# A nanobody against a RING-type domain-containing protein

The target was a RING-type domain-containing protein, and the sequence used may represent just one domain. The modelled site lay across short strands and neighbouring loops, with a few helical residues, and mixed aromatic, nonpolar and charged side chains.

Target sequence: MQNDIKTEATLTCPECQAKQKVTMPINACQHFYKCANCGEMLKPKEGKCCVFCSYADSLCPPKQEEKLAHER

Starting nanobody: QVQLQESGGGLVQAGGSLRLSCATSTHISSLNAMAWFRQAPGKEREFVAVLYVATGRTDYANSVKNRFTISRDNAKNTVYLQMNSLKPEDTAVYYCAAVQGFFDAYGRPVTENWGQGTQVTVSS

A model of the two together, with the target as the first chain:
Amino acid sequence: MQNDIKTEATLTCPECQAKQKVTMPINACQHFYKCANCGEMLKPKEGKCCVFCSYADSLCPPKQEEKLAHER
Amino acid sequence: QVQLQESGGGLVQAGGSLRLSCATSTHISSLNAMAWFRQAPGKEREFVAVLYVATGRTDYANSVKNRFTISRDNAKNTVYLQMNSLKPEDTAVYYCAAVQGFFDAYGRPVTENWGQGTQVTVSS
Repeated sequence: MQNDIKTEATLTCPECQAKQKVTMPINACQHFYKCANCGEMLKPKEGKCCVFCSYADSLCPPKQEEKLAHER
Repeated sequence: QVQLQESGGGLVQAGGSLRLSCATSTHISSLNAMAWFRQAPGKEREFVAVLYVATGRTDYANSVKNRFTISRDNAKNTVYLQMNSLKPEDTAVYYCAAVQGFFDAYGRPVTENWGQGTQVTVSS
């Protein structure tokens, strides 16, 4: 893994708008996440592979690695 | 660990229907959700439908609303995806998922278990 891959991000729940810090798995896409504030089970937006790419302020680690590979 | 097996895929002409089945190795009532995702070649796996077990609520991707219906048969430990008015864009491998891990659960990813997938091909 490269040392510039972010695993920490801020997720904004689309139901209650609460911001919450998340630690994203380095080697997996997560398809479901339960909001820390309202408890709503989030799923990915249309066209997104995971909840972190959908609602967080950073791509998930697998997508970050994919992006870096293309930039080389 | 929950084991899942999808079936019911196949080749169908546009406008046709298929029903997918997902047999689980555990009682559906012990799960938090059952869901369907799909993946076309060269694309990311995308959400199709979810059934929340405790409430019976369902939700769908916009691209499949009013055409697809998720349902369950608890006695058979099986979840279904009824797919009507199929389009070539629905061609994909369809995966079933079982969702667990709500125990202390706010603010964390949940445990997801996946089947091996079943191919659906819609010809124009």

Every structure and binding outcome here was predicted by computation, and none was measured. Residues are numbered sequentially along each chain, not by an antibody scheme. Each step mutated the parent, meaning the best nanobody so far, and only improvements were carried forward.

## Around the target's His31, Phe32 and Lys34

Step 1, E112T, was predicted to bind worse. In the binder's CDR3, Glu112 had rested against the target's His31 and Phe32, hydrogen bonding to both backbones and the histidine side chain. Shorter, neutral threonine probably could not maintain that network, although the variant gave no reliable pose to inspect.

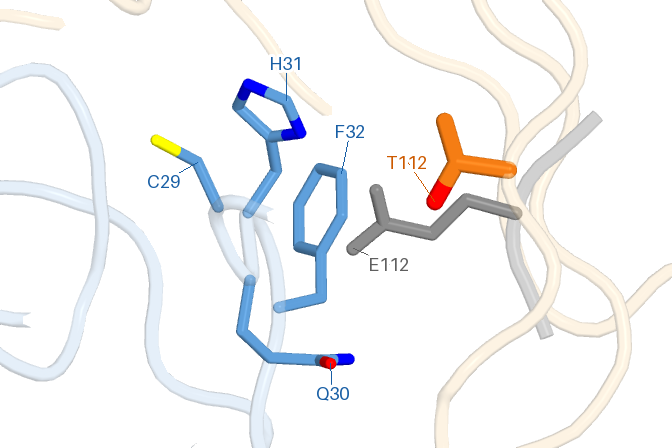
E112T, with the old side chain in gray, the new one in orange and the target's Cys29, Gln30, His31 and Phe32 in blue. Dashes in these pictures mark polar contacts in a single prediction; the description keeps to bonds found in a majority of the models.

Step 2, A35S, was expected to give a weaker binder. Ala35 in CDR1 had touched the target's Phe32. The variant's placement was uncertain, but burying a hydroxyl against a nonpolar ring could have been costly.

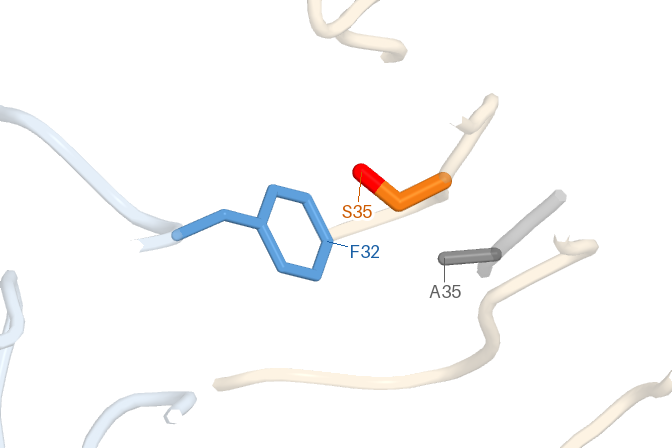
A35S beside the target's Phe32.

With F102H in step 3, predicted binding was worse. Phe102 in CDR3 had only grazed the target's Lys34, and the variant could not be placed reliably. So faint a contact did not explain the loss.

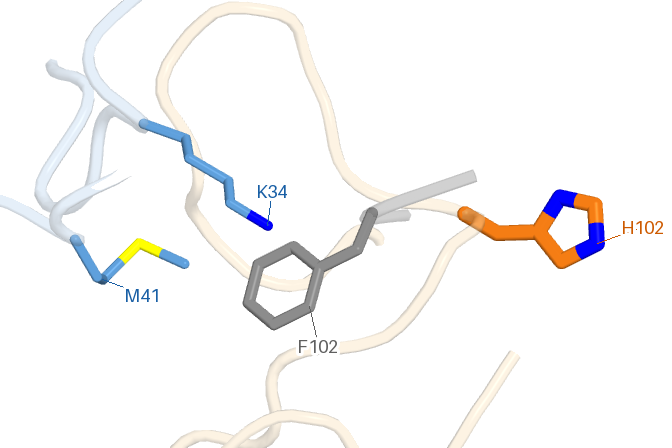
F102H overlaid on the parent's pose, with the target's Lys34 and Met41.

V99Y, step 4, was predicted to bind worse. Val99 in CDR3 had nestled against the target's Phe32 and Met41. No dependable complex emerged with tyrosine, whose ring may have been too large for this nonpolar space.

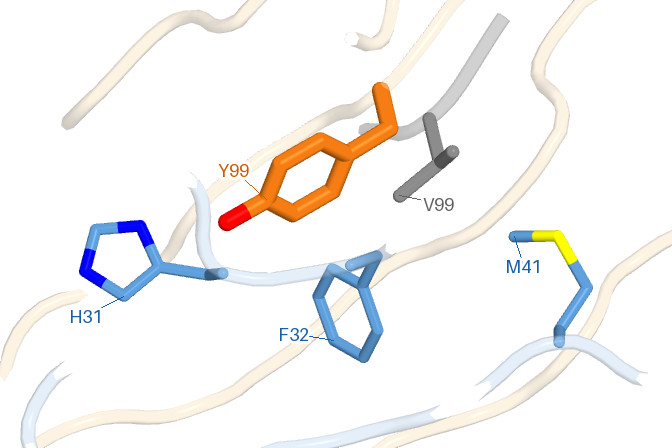
V99Y with the target's His31, Phe32 and Met41.

## The middle of CDR3

Step 5, Y106F, left predicted binding about the same, so the parent stayed. The binder's Tyr106 had brushed the target's Ala36, whereas phenylalanine lay against the target's Lys34 and Gly39. Removing the hydroxyl changed the ring's partners without evident benefit.

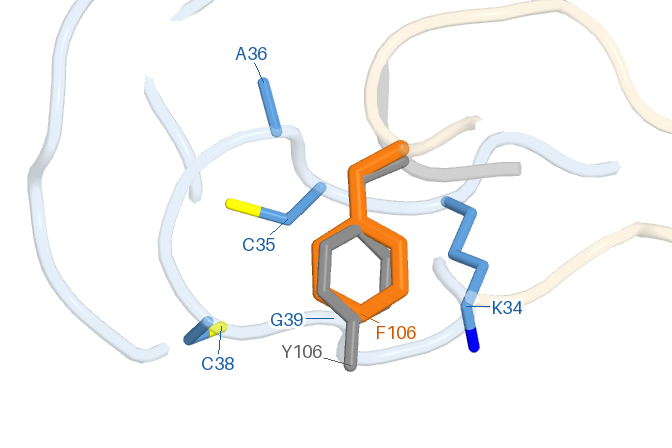
Y106F near the target's Lys34, Ala36 and Gly39.

Step 6 introduced G107R and was expected to yield a weaker binder. The binder's Gly107 had lightly touched the target's Tyr33, Lys34 and Ala36. Arginine left the pose unresolved, perhaps because it added bulk and positive charge near a lysine, or because the loop needed glycine's flexibility.

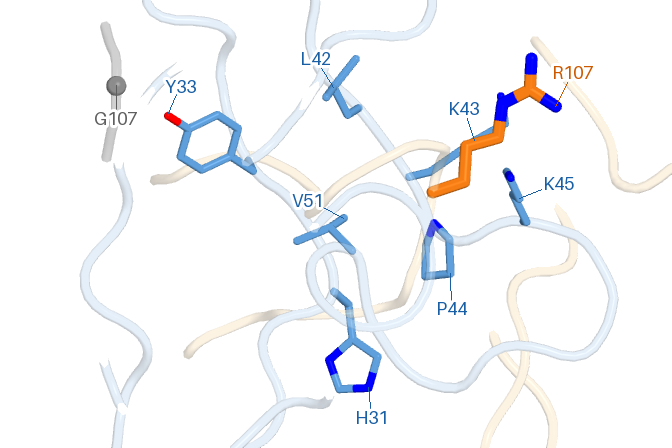
G107R overlaid on the parent's pose, with target residues including His31, Tyr33 and Lys43.

Step 7, P109N, was predicted to bind better and became the parent. The binder's Pro109 had leaned on the target's Gln30, while asparagine found no steady partner. Elsewhere, the binder's Val50 gained contact with the target's Lys43, and the binder's Val110 lost its backbone hydrogen bond to the target's Gln30. These contacts did not clearly explain the gain; releasing proline's backbone constraint may have helped.

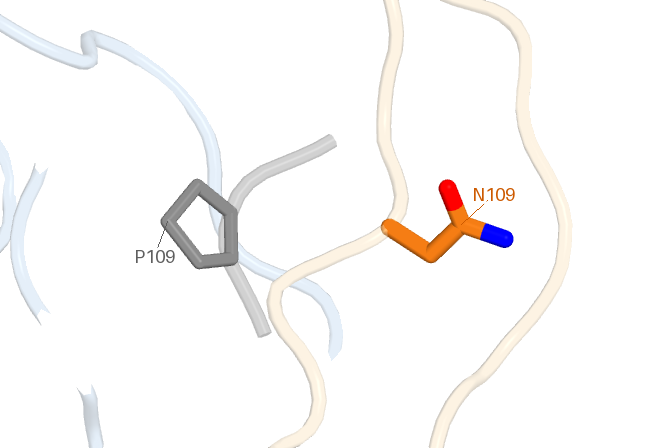
P109N, with the old binder overlaid on the new pose and no target residue close enough to draw.

## The three CDRs and their target partners

R57Q in step 8 was expected to make a much weaker binder. Arg57 in CDR2 had formed a salt bridge with the target's Glu40. Glutamine can hydrogen bond but carries no charge, which may explain why no convincing pose remained.

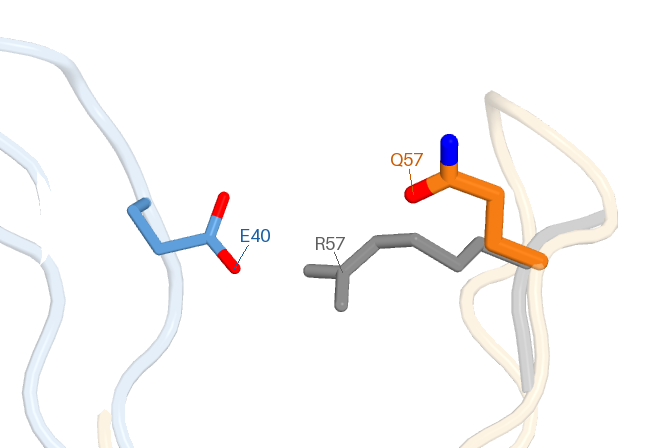
R57Q overlaid on the parent's pose, with the target's Glu40.

Step 9, N32L/F103Y, was predicted to bind about as well as the parent and was not kept. In CDR1, Leu32 touched the target's Met41 as asparagine had, while in CDR3, Tyr103 lost phenylalanine's contact with the target's Cys35. The binder's Tyr106 gained contacts with the target's Glu8 and Lys21, hydrogen bonding to the former, but some packing against the target's Lys43 and Met41 disappeared. Gains and losses may have cancelled.

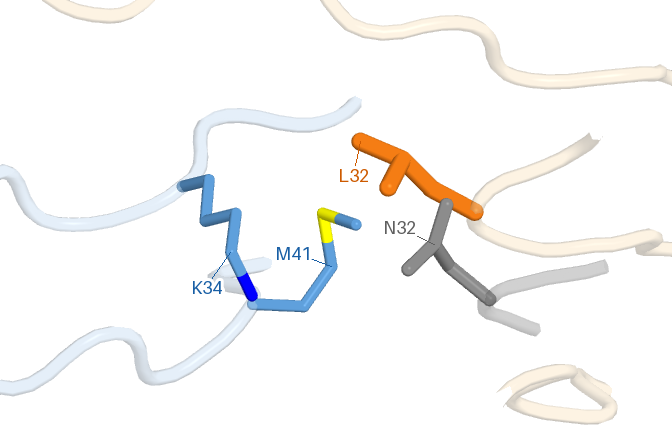
N32L with the target's Lys34 and Met41.

For Y52V/E112T in step 10, predicted binding was far worse, with no trustworthy pose. Tyr52 in CDR2 had lain against the target's Met41 and hydrogen bonded to its backbone. Valine lacks tyrosine's reach and hydroxyl, and threonine probably disrupted the bonds to the target's His31 and Phe32. The share due to Y52V was not isolated.

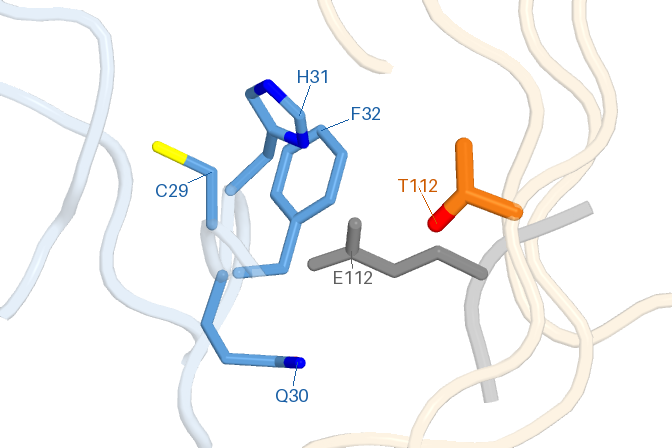
E112T with the target's Cys29, Gln30, His31 and Phe32.

Step 11, R108P, was expected to produce a weaker binder. Arg108 in CDR3 had contacted the target's Thr23, and proline's contacts could not be established. Losing the long side chain or stiffening the loop could have been responsible.

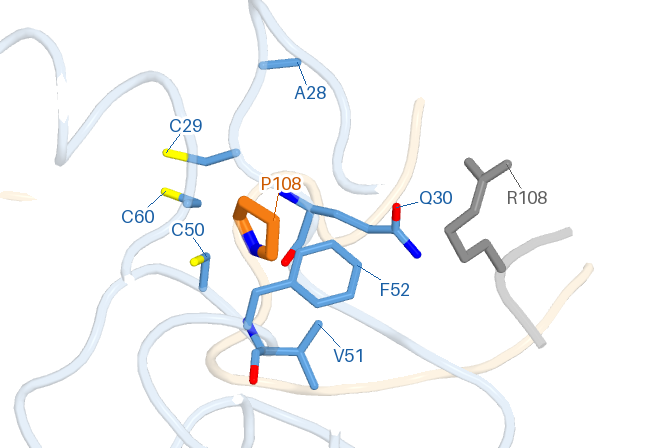
R108P overlaid on the parent's pose, with target residues including Cys29, Gln30 and Phe52.

The pair R57S/R108N, step 12, was predicted to bind far worse. It removed the arginines that had met the target's Glu40 and Thr23, leaving the arrangement uncertain. Loss of the salt bridge would fit step 8, but either mutation could have contributed.

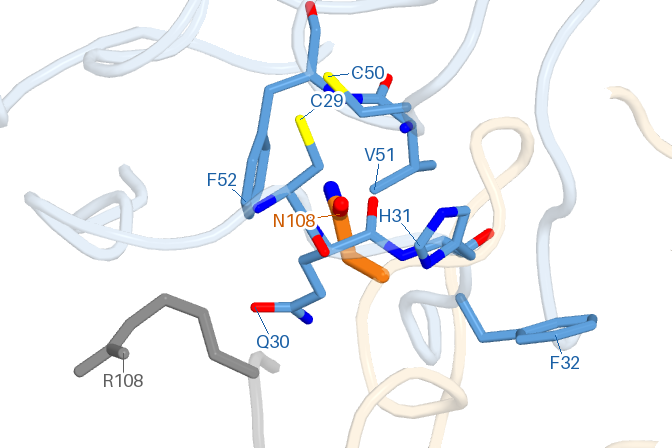
R108N overlaid on the parent's pose, with target residues including Gln30, His31 and Phe32.

Step 13, E112K, was expected to give a far weaker binder, and no credible complex was found. Lysine reverses glutamate's charge and cannot accept hydrogen bonds with its charged tip. Together with step 1, this suggested that the target's His31 and Phe32 suited a carboxylate at glutamate's reach.

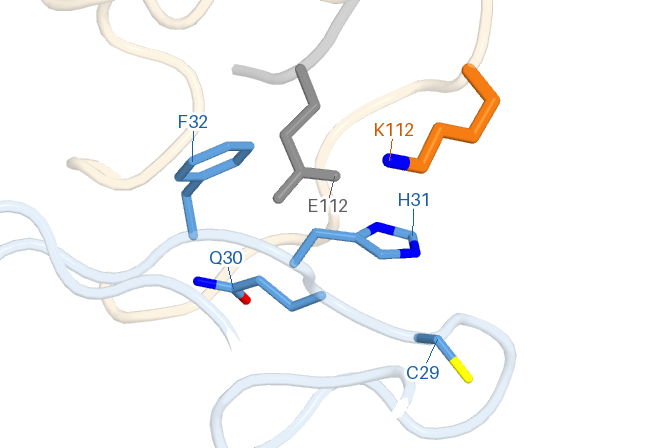
E112K overlaid on the parent's pose, with the target's Cys29, Gln30, His31 and Phe32.

## CDR3 along the target's Gln30 to Lys34

Step 14, V110Y, was predicted to bind far better and became the parent. The binder's Val110 had touched the target's Phe32 and Met41. Tyrosine kept both, reached the target's Tyr33 and Lys34, and restored the backbone hydrogen bond to its Gln30. The broad ring probably covered this surface more fully.

The binder's Ala33, Phe102 and Phe103 also gained packing against the target's Met41, Lys34 and Pro25, respectively. Meanwhile, the target's Met41 lost its contact with the binder's Asn32 and its hydrogen bond to the binder's Tyr52, and the binder's Val50 left the target's Lys43.

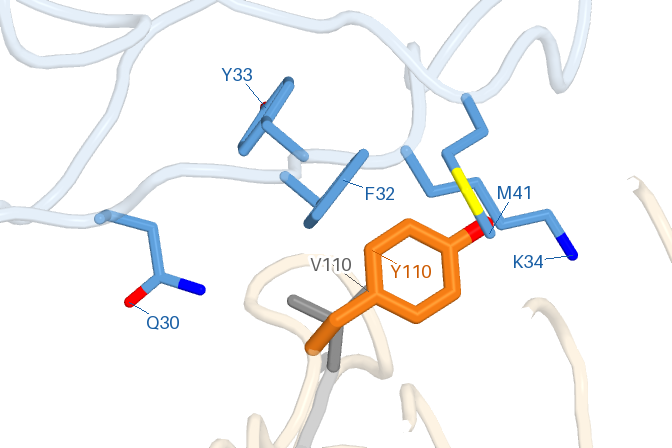
V110Y with the target's Gln30, Phe32, Tyr33, Lys34 and Met41.

With R108L in step 15, a much weaker binder was expected. In this parent, Arg108 had lain along the target's Tyr33 and Ala36 and shared a backbone-to-backbone hydrogen bond with its Lys34. Leucine could in principle keep that bond, yet gave no reliable pose, suggesting that arginine's length or charge mattered.

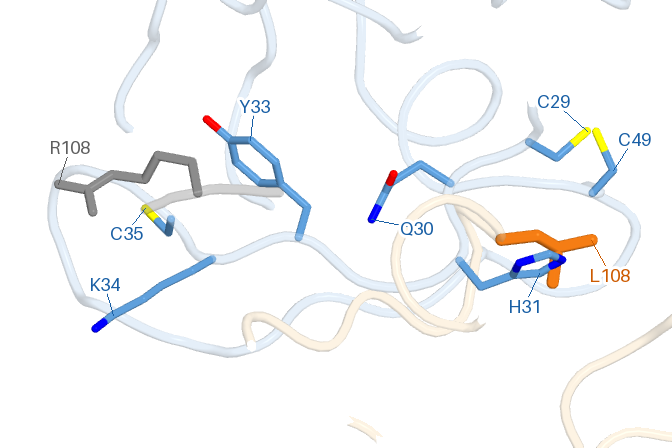
R108L overlaid on the parent's pose, with target residues including Tyr33, Lys34 and Cys35.

Step 16, Y106G/R108P, was predicted to bind far worse, and its placement was unclear. The binder's Tyr106 had lacked a steady partner, but glycine may have loosened the loop. Proline removed the arginine side chain and a backbone NH beside the target's Lys34. The two effects could not be separated, though R108P had been unfavorable in step 11.

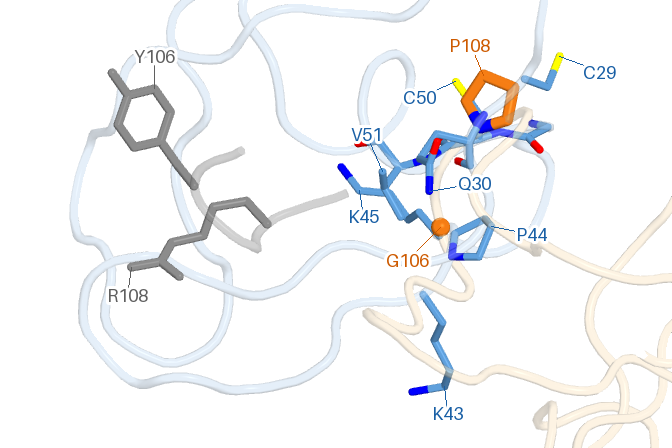
Y106G/R108P overlaid on the parent's pose, with target residues including Gln30, Lys43 and Cys49.

A54S/N109L, step 17, was expected to be a stronger binder and was kept. Position 54 in CDR2 made no steady target contact before or after. The binder's Asn109 had by then been hydrogen bonding to the backbone of the target's Thr23; leucine instead settled against the target's Pro25, Gln30 and Tyr33. Nonpolar packing against the two rings was a plausible source of the gain, but neither mutation was tested alone.

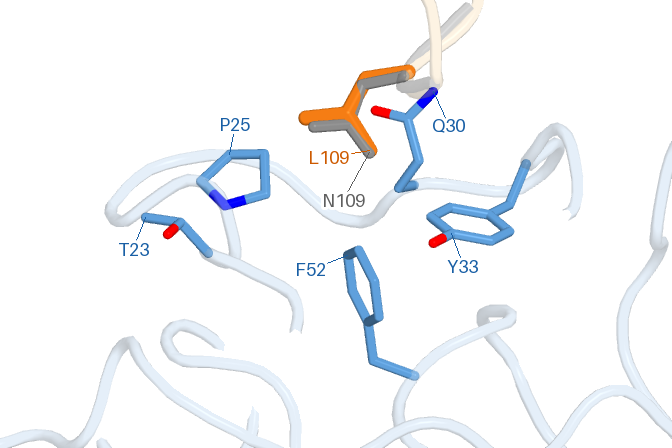
N109L with the target's Thr23, Pro25, Gln30, Tyr33 and Phe52.

## The whole interface

The best design came from step 17 and carried A54S/P109L/V110Y relative to the start. It was predicted to bind far better than the starting nanobody, with a confidently modelled interface.

Final sequence: QVQLQESGGGLVQAGGSLRLSCATSTHISSLNAMAWFRQAPGKEREFVAVLYVSTGRTDYANSVKNRFTISRDNAKNTVYLQMNSLKPEDTAVYYCAAVQGFFDAYGRLYTENWGQGTQVTVSS

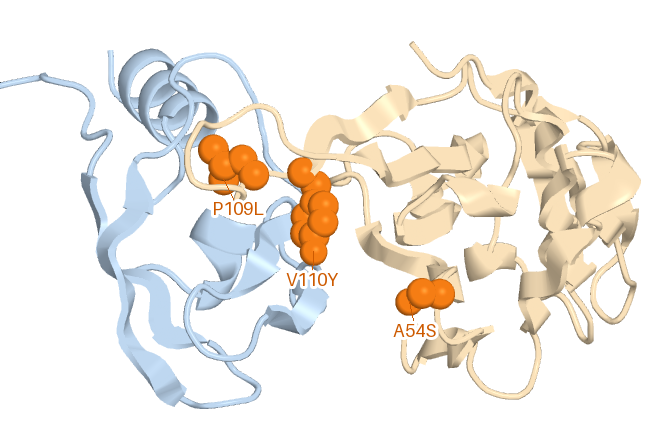
The final complex, with the target in pale blue, the binder in pale orange and the side chains changed by A54S/P109L/V110Y as orange spheres.

The predictions favored a binder that covered the target's Phe32 and Met41 with side chains of suitable size: small and nonpolar at binder positions 35 and 99, and a large aromatic tyrosine at 110. Leucine at binder position 109, seen only alongside Ser54, extended the packing toward the target's Pro25. The nanobody's framework contributed too, with Phe37 and Trp114 against the target's His31 and Phe47 against its Lys43, though these were never varied.

Among the binder's charged residues, the predictions favored Glu112 for hydrogen bonds around the target's His31, Arg57 opposite the target's Glu40, and Arg108 along the target's Tyr33 and Lys34. They argued against replacing those three, and against a hydroxyl at binder position 35, a bulky ring at 99, histidine in place of Phe102, or arginine in place of Gly107.